The target was the putative transposase InsN for insertion sequence element IS911B, from Enterobacterales.

Target sequence: MKKRNFSAEFKRESAQLVVDQKYTVADAAKAMDVGLSTMTRWVKQLRDERQGKTPKASPITPEQIEIRKLRKKLQRIEMENEILKRLL

Starting minibinder sequence: SEDLRIFKRIERSIIANTREAVEDKKSWPDKSREEERLLARLIRLYNELVSLADQLDAEEDPKEQHRLAEARIATVRKINQTLRELIAAKSQ

Computed backbone of the complex, before any changes:
Amino acid sequence: MKKRNFSAEFKRESAQLVVDQKYTVADAAKAMDVGLSTMTRWVKQLRDERQGKTPKASPITPEQIEIRKLRKKLQRIEMENEILKRLL
Amino acid sequence: SEDLRIFKRIERSIIANTREAVEDKKSWPDKSREEERLLARLIRLYNELVSLADQLDAEEDPKEQHRLAEARIATVRKINQTLRELIAAKSQ
């Protein structure tokens, strides 16, 4: 049936829907076409990884703050657009 | 209808994030000529995205719905390219 190989990047991006973008685990699992238990496991792994780390340091300058904000929005828009393409 | 609910949620998120990127960039002082040009392009693409979303909401023919959805995906890709260029221009 279903030996699917998932890159580390794909796993991280999938879990970020839940951890960073407030998707439910069920919605993220549907959006990324993975099983609910698989998504649950990846979300736990990402949360565990982040529990050992402090929040990232803020950018120093106003320009770096703007760049970081644009990069975050770009990353989110890119990922969500790929999800929409797959839903078609 | 679960797929439709997820689709509409994601579509609204993309529109909102694009709007916020436009408003954030409009508020920044001392934009270069290139940044102003890219911002103008981003605004035009955002307006196109909103227009396509409105057309999709009003469309009942599944074939035309699919065409509009694909057009929206292509427009977002252009928005993403414009954002990448804005990031590169700001970093200079």

Every structure and outcome below came from computer prediction, with nothing measured in an assay.

The first variant changed arginine 9 to lysine and isoleucine 14 to valine, in the binder's first helix, and ranked lower than the starting design. Position 9 traded packing against target Tyr23 for a salt bridge with Asp27. The shorter Val14 still met target Glu80 but no longer reached Asn81. Lost packing may have outweighed the new ion pair, though either mutation could have been responsible.

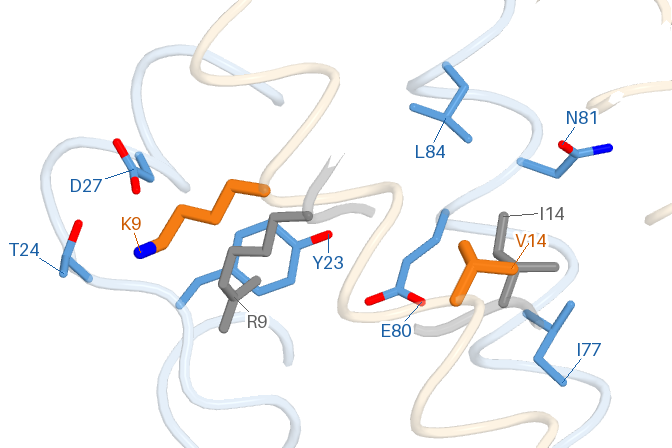
Arginine 9 to lysine and isoleucine 14 to valine, with old side chains gray, new ones orange and target residues, including Tyr23, Asp27, Glu80 and Asn81, blue. Here and below, any dashes link polar atoms that lie close in one sampled model; a bond that most other predictions lack is treated as absent in the text.

Changing glutamate 20 to tyrosine, farther along that helix, was expected to hurt badly. Glu20 had lain against target Lys73 and formed a salt bridge with it. The tyrosine could not be placed reliably, but replacing an acid with a bulky neutral ring beside the lysine was a plausible cause.

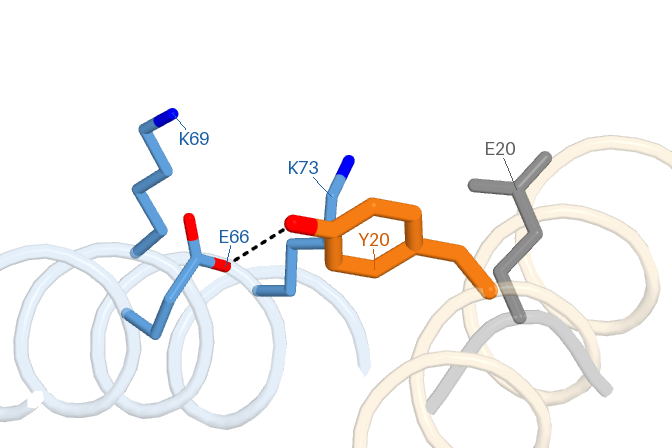
Glutamate 20 to tyrosine, with target Glu66, Lys69 and Lys73.

In the binder's third helix, leucine 83 to tryptophan ranked far lower. Leu83 had made a hydrophobic contact with target Leu74. The indole's position was uncertain, and it may have been too large for a space that suited leucine.

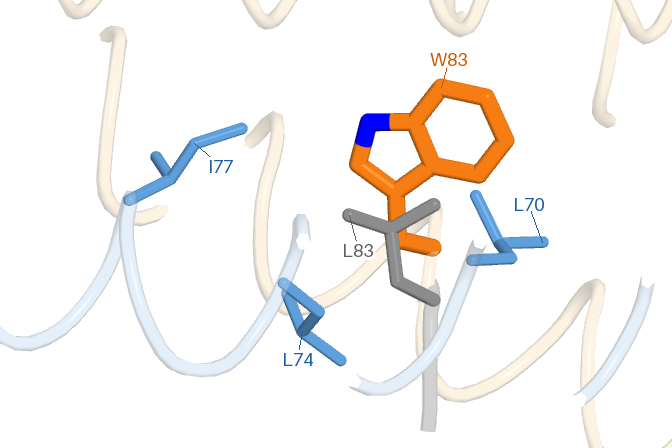
Leucine 83 to tryptophan, with target Leu70, Leu74 and Ile77.

A variant combining histidine 66 to phenylalanine with isoleucine 87 to valine was expected to be a weaker binder. Near opposite ends of the third helix, His66 had rested on target Leu88, and Ile87 on target Leu70 and Arg71. Valine offered less nonpolar surface, but without a dependable structure or separate tests, neither mutation could be blamed.

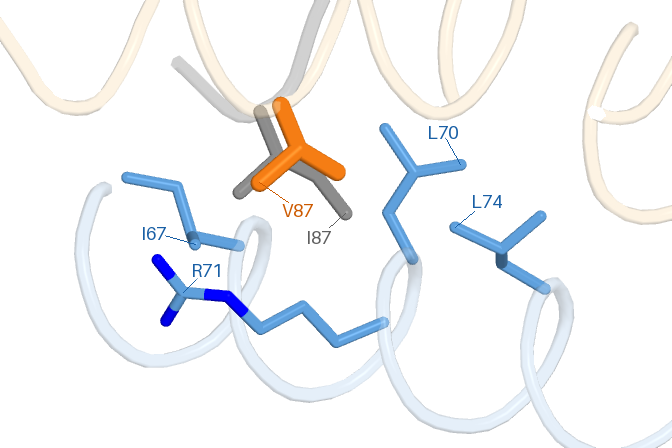
Isoleucine 87 to valine, with target Ile67, Leu70, Arg71 and Leu74.

Glutamate 11 to methionine, in the first helix, ranked much lower. Glu11 had only grazed target Leu84, and the methionine's placement was unclear, so the contacts did not explain the drop.

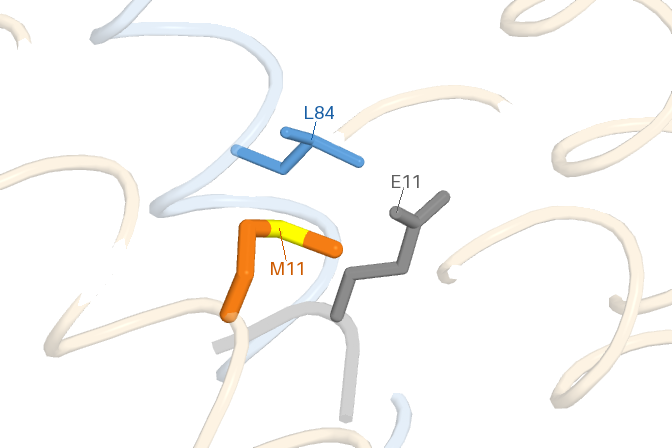
Glutamate 11 to methionine, with target Leu84.

Together, isoleucine 6 to glutamine and isoleucine 10 to threonine were expected to hurt greatly. On the first helix, Ile6 had leaned on target Lys30, while Ile10 had nestled among target Tyr23, Glu80, Ile83 and Leu84. The new arrangement was uncertain, but polar replacements probably suited this partly hydrophobic patch poorly.

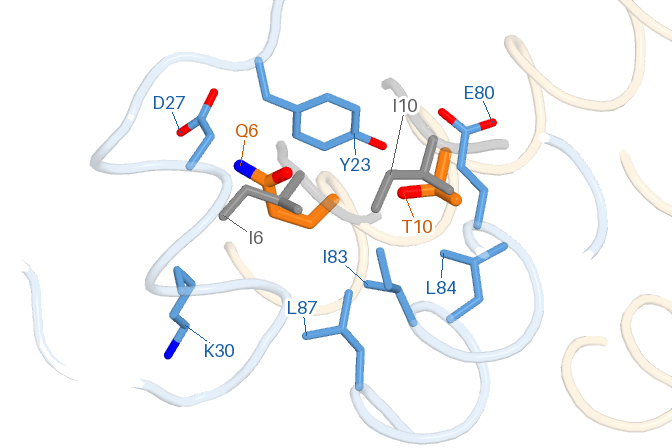
Isoleucine 6 to glutamine and isoleucine 10 to threonine, overlaid on the earlier pose, with target Tyr23, Lys30, Glu80, Ile83 and Leu84.

With histidine 66 to isoleucine and lysine 90 to arginine, both in the third helix, the design was expected to bind more weakly. Ile66 lost the histidine's contact with target Leu88. Arg90 kept the salt bridge to target Glu66 and the packing against Ile67, but left Glu63. Binder Trp28 also exchanged target Pro62 for Leu70. Reduced packing at either end of the helix may have contributed.

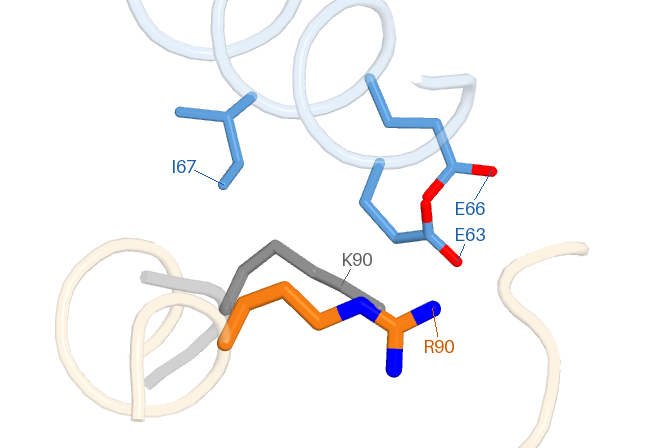
Lysine 90 to arginine, with target Glu63, Glu66 and Ile67.

Pairing arginine 5 to glutamine with asparagine 80 to histidine ranked far lower. Arg5, in the first helix, had formed a salt bridge with target Asp27, and Asn80, in the third, had fitted against target Leu74 and Glu78. No trustworthy structure emerged, leaving the lost charge and the bulkier ring as possible causes.

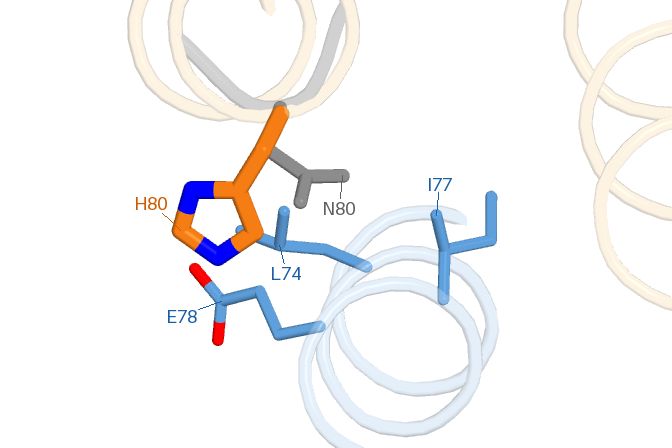
Asparagine 80 to histidine, overlaid on the earlier pose, with target Leu74, Ile77 and Glu78.

Serine 13 to arginine, in the first helix, was expected to hurt. The serine's hydrogen bond to target Glu80 became a salt bridge with added packing, and binder Ile6 reached target Leu87. However, binder Asp3 and Arg5 lost their salt bridges to target Lys30 and Asp27, suggesting that the long side chain disturbed how the helix sat.

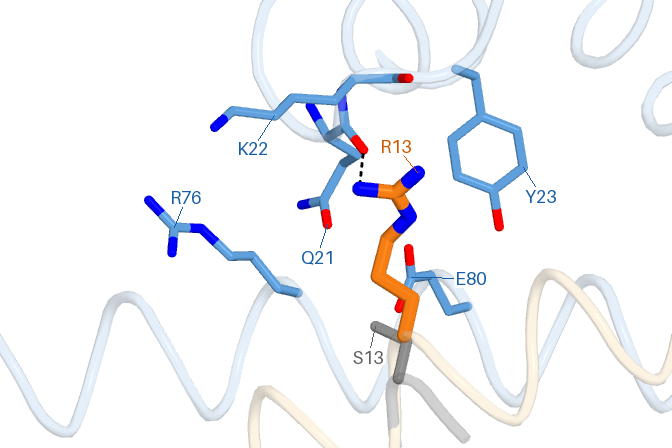
Serine 13 to arginine, with target Gln21, Tyr23, Arg76 and Glu80.

On the same helix, serine 13 to asparagine with asparagine 17 to valine ranked lower. Asn13 only brushed target Gln21, Tyr23 and Glu80, without the serine's hydrogen bond. Val17 kept target Ile77 and added Lys73, while binder Asp3 gained target Leu87. The missing hydrogen bond may have outweighed this packing, though the mutations were not separated.

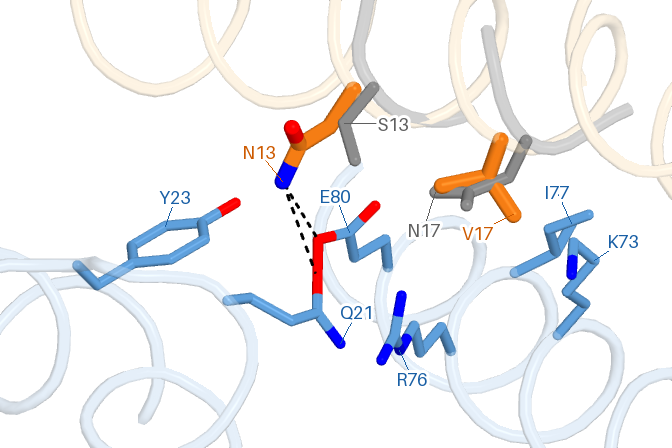
Serine 13 to asparagine and asparagine 17 to valine, with target Gln21, Tyr23, Lys73, Ile77 and Glu80.

Alanine 21 to glutamine was expected to give a much weaker binder. Late in the first helix, Ala21 had lightly touched target Leu70 and Lys73. The glutamine had no reliable placement, and perhaps lacked room.

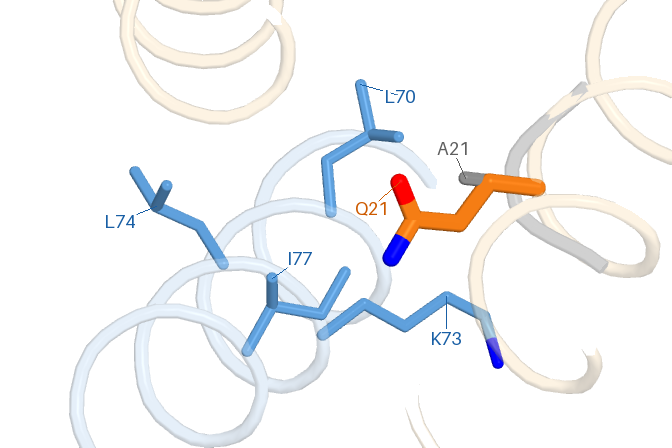
Alanine 21 to glutamine, overlaid on the earlier pose, with target Leu70, Lys73, Leu74 and Ile77.

The variant with tryptophan 28 to tyrosine, in a loop, and arginine 77 to aspartate, in the third helix, ranked higher and replaced the start as the best design so far. Arg77 had paired with target Glu82 but sat near the like charge of Lys85. Asp77 instead formed a salt bridge with that lysine and a hydrogen bond to target Asn81. Tyr28 kept target Glu66 but lost Pro62, and binder Ile14 left target Asn81. Turning repulsion into attraction was a plausible explanation, though neither mutation was tested alone.

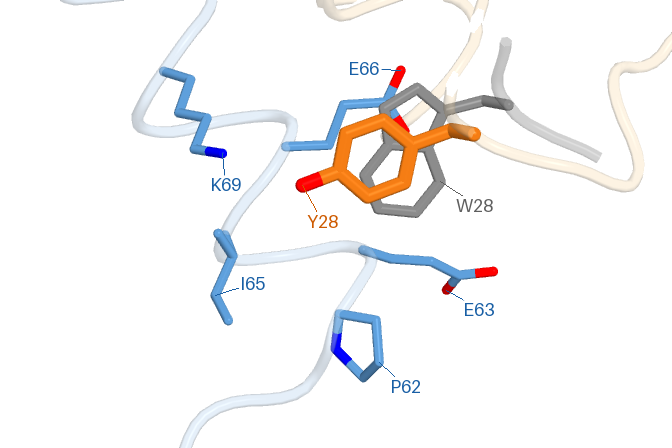
Tryptophan 28 to tyrosine, with target Pro62, Glu63 and Glu66.

Changing tyrosine 28 to lysine and histidine 66 to tryptophan left the ranking essentially unchanged, and neither was kept. Like their predecessors, Lys28 met target Glu66 and Trp66 met target Leu88, suggesting some tolerance at both positions. Binder Ile14 and Glu70 lost contact with target Leu84 and Leu88, respectively.

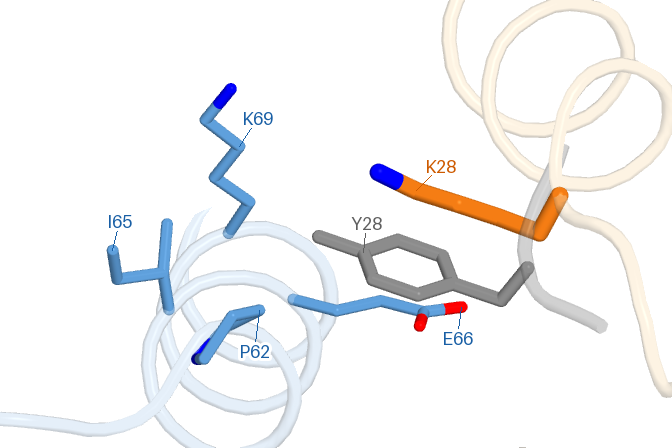
Tyrosine 28 to lysine, with target Pro62, Ile65, Glu66 and Lys69.

Arginine 72 to isoleucine, in the third helix, was expected to help and was carried forward. Both side chains merely skimmed target Leu84, and binder Ala69 lost its packing against target Leu88, so the contacts did not account for the gain.

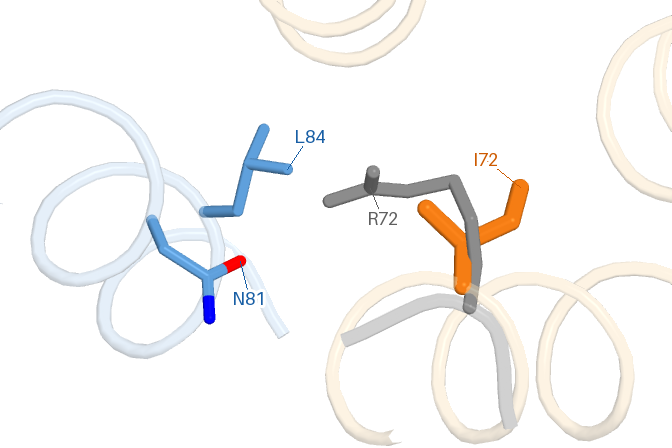
Arginine 72 to isoleucine, with target Asn81 and Leu84.

Near the binder's C-terminus, serine 91 to isoleucine ranked about level with the best design so far and was not retained. Both residues made only glancing contact with target Ile67 and Arg71, so the added nonpolar surface probably went unused. Binder Ser13 gained a hydrogen bond to target Arg76 without evident benefit.

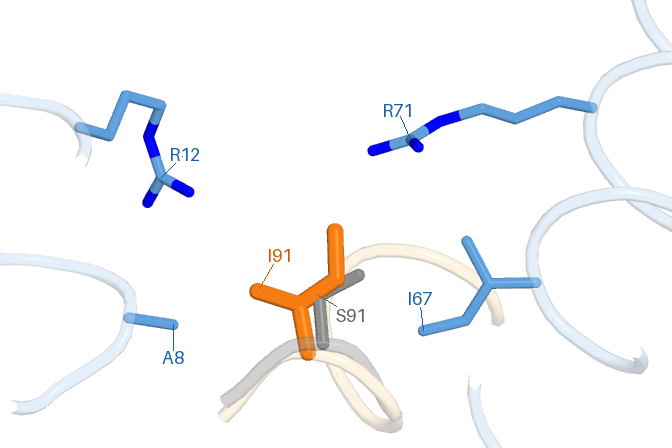
Serine 91 to isoleucine, with the earlier binder overlaid on the new pose beside target Ile67 and Arg71.

Combining asparagine 17 to threonine with lysine 90 to alanine was expected to make a stronger binder, and both were kept. Thr17 still lay against target Lys73 and Ile77, without the hydrogen bond that Asn17 had by then made to Lys73. That lysine's salt bridge moved from binder Glu20 to Asp24. Ala90 retained target Ile67 but gave up Glu63 and the salt bridge to Glu66. These contacts offered no clear explanation, and neither mutation could take sole credit.

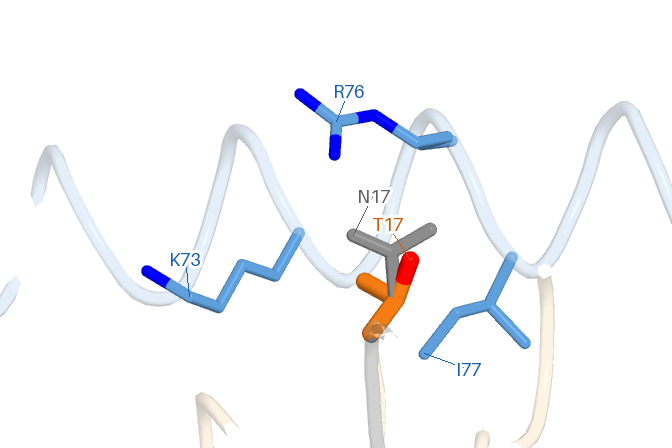
Asparagine 17 to threonine, with the earlier binder overlaid on the new pose beside target Lys73, Arg76 and Ile77.

This variant was the best overall and ranked far higher than the start, with a confidently predicted interface. It carried asparagine 17 to threonine, tryptophan 28 to tyrosine, arginine 72 to isoleucine, arginine 77 to aspartate and lysine 90 to alanine.

Final sequence: SEDLRIFKRIERSIIATTREAVEDKKSYPDKSREEERLLARLIRLYNELVSLADQLDAEEDPKEQHRLAEAIIATVDKINQTLRELIAAASQ

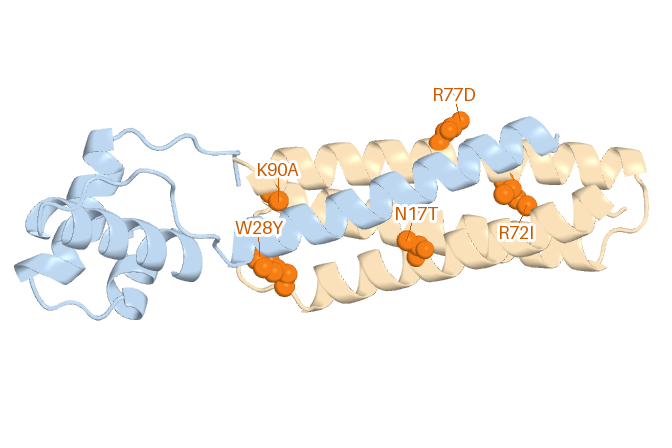
The final complex, with the target pale blue, the binder pale orange and side chains that differ from the start as orange spheres.

The predictions favored two binder helices laying nonpolar side chains along the target's helix. Binder Ile6, Phe7, Ile10, Ile14 and Ile73 covered the patch of target Ile83, Leu84, Leu87 and Leu88, while binder Leu83 and Ile87 covered target Leu70 and Leu74. Polar partners bordered this packing, with binder Ser13 at target Glu80, binder Glu20 and Asp24 near target Lys73, binder Asp77 at target Asn81 and Lys85, and binder Arg84 at target Glu78. Isoleucine was preferred to arginine at binder position 72, despite scant contact.

The predictions disfavored bulkier residues at binder positions 13, 21 and 83, tyrosine at 20 and methionine at 11. Less certainly, because the evidence came from paired mutations, they also disfavored histidine at 80 and shorter or more polar replacements for the interface isoleucines.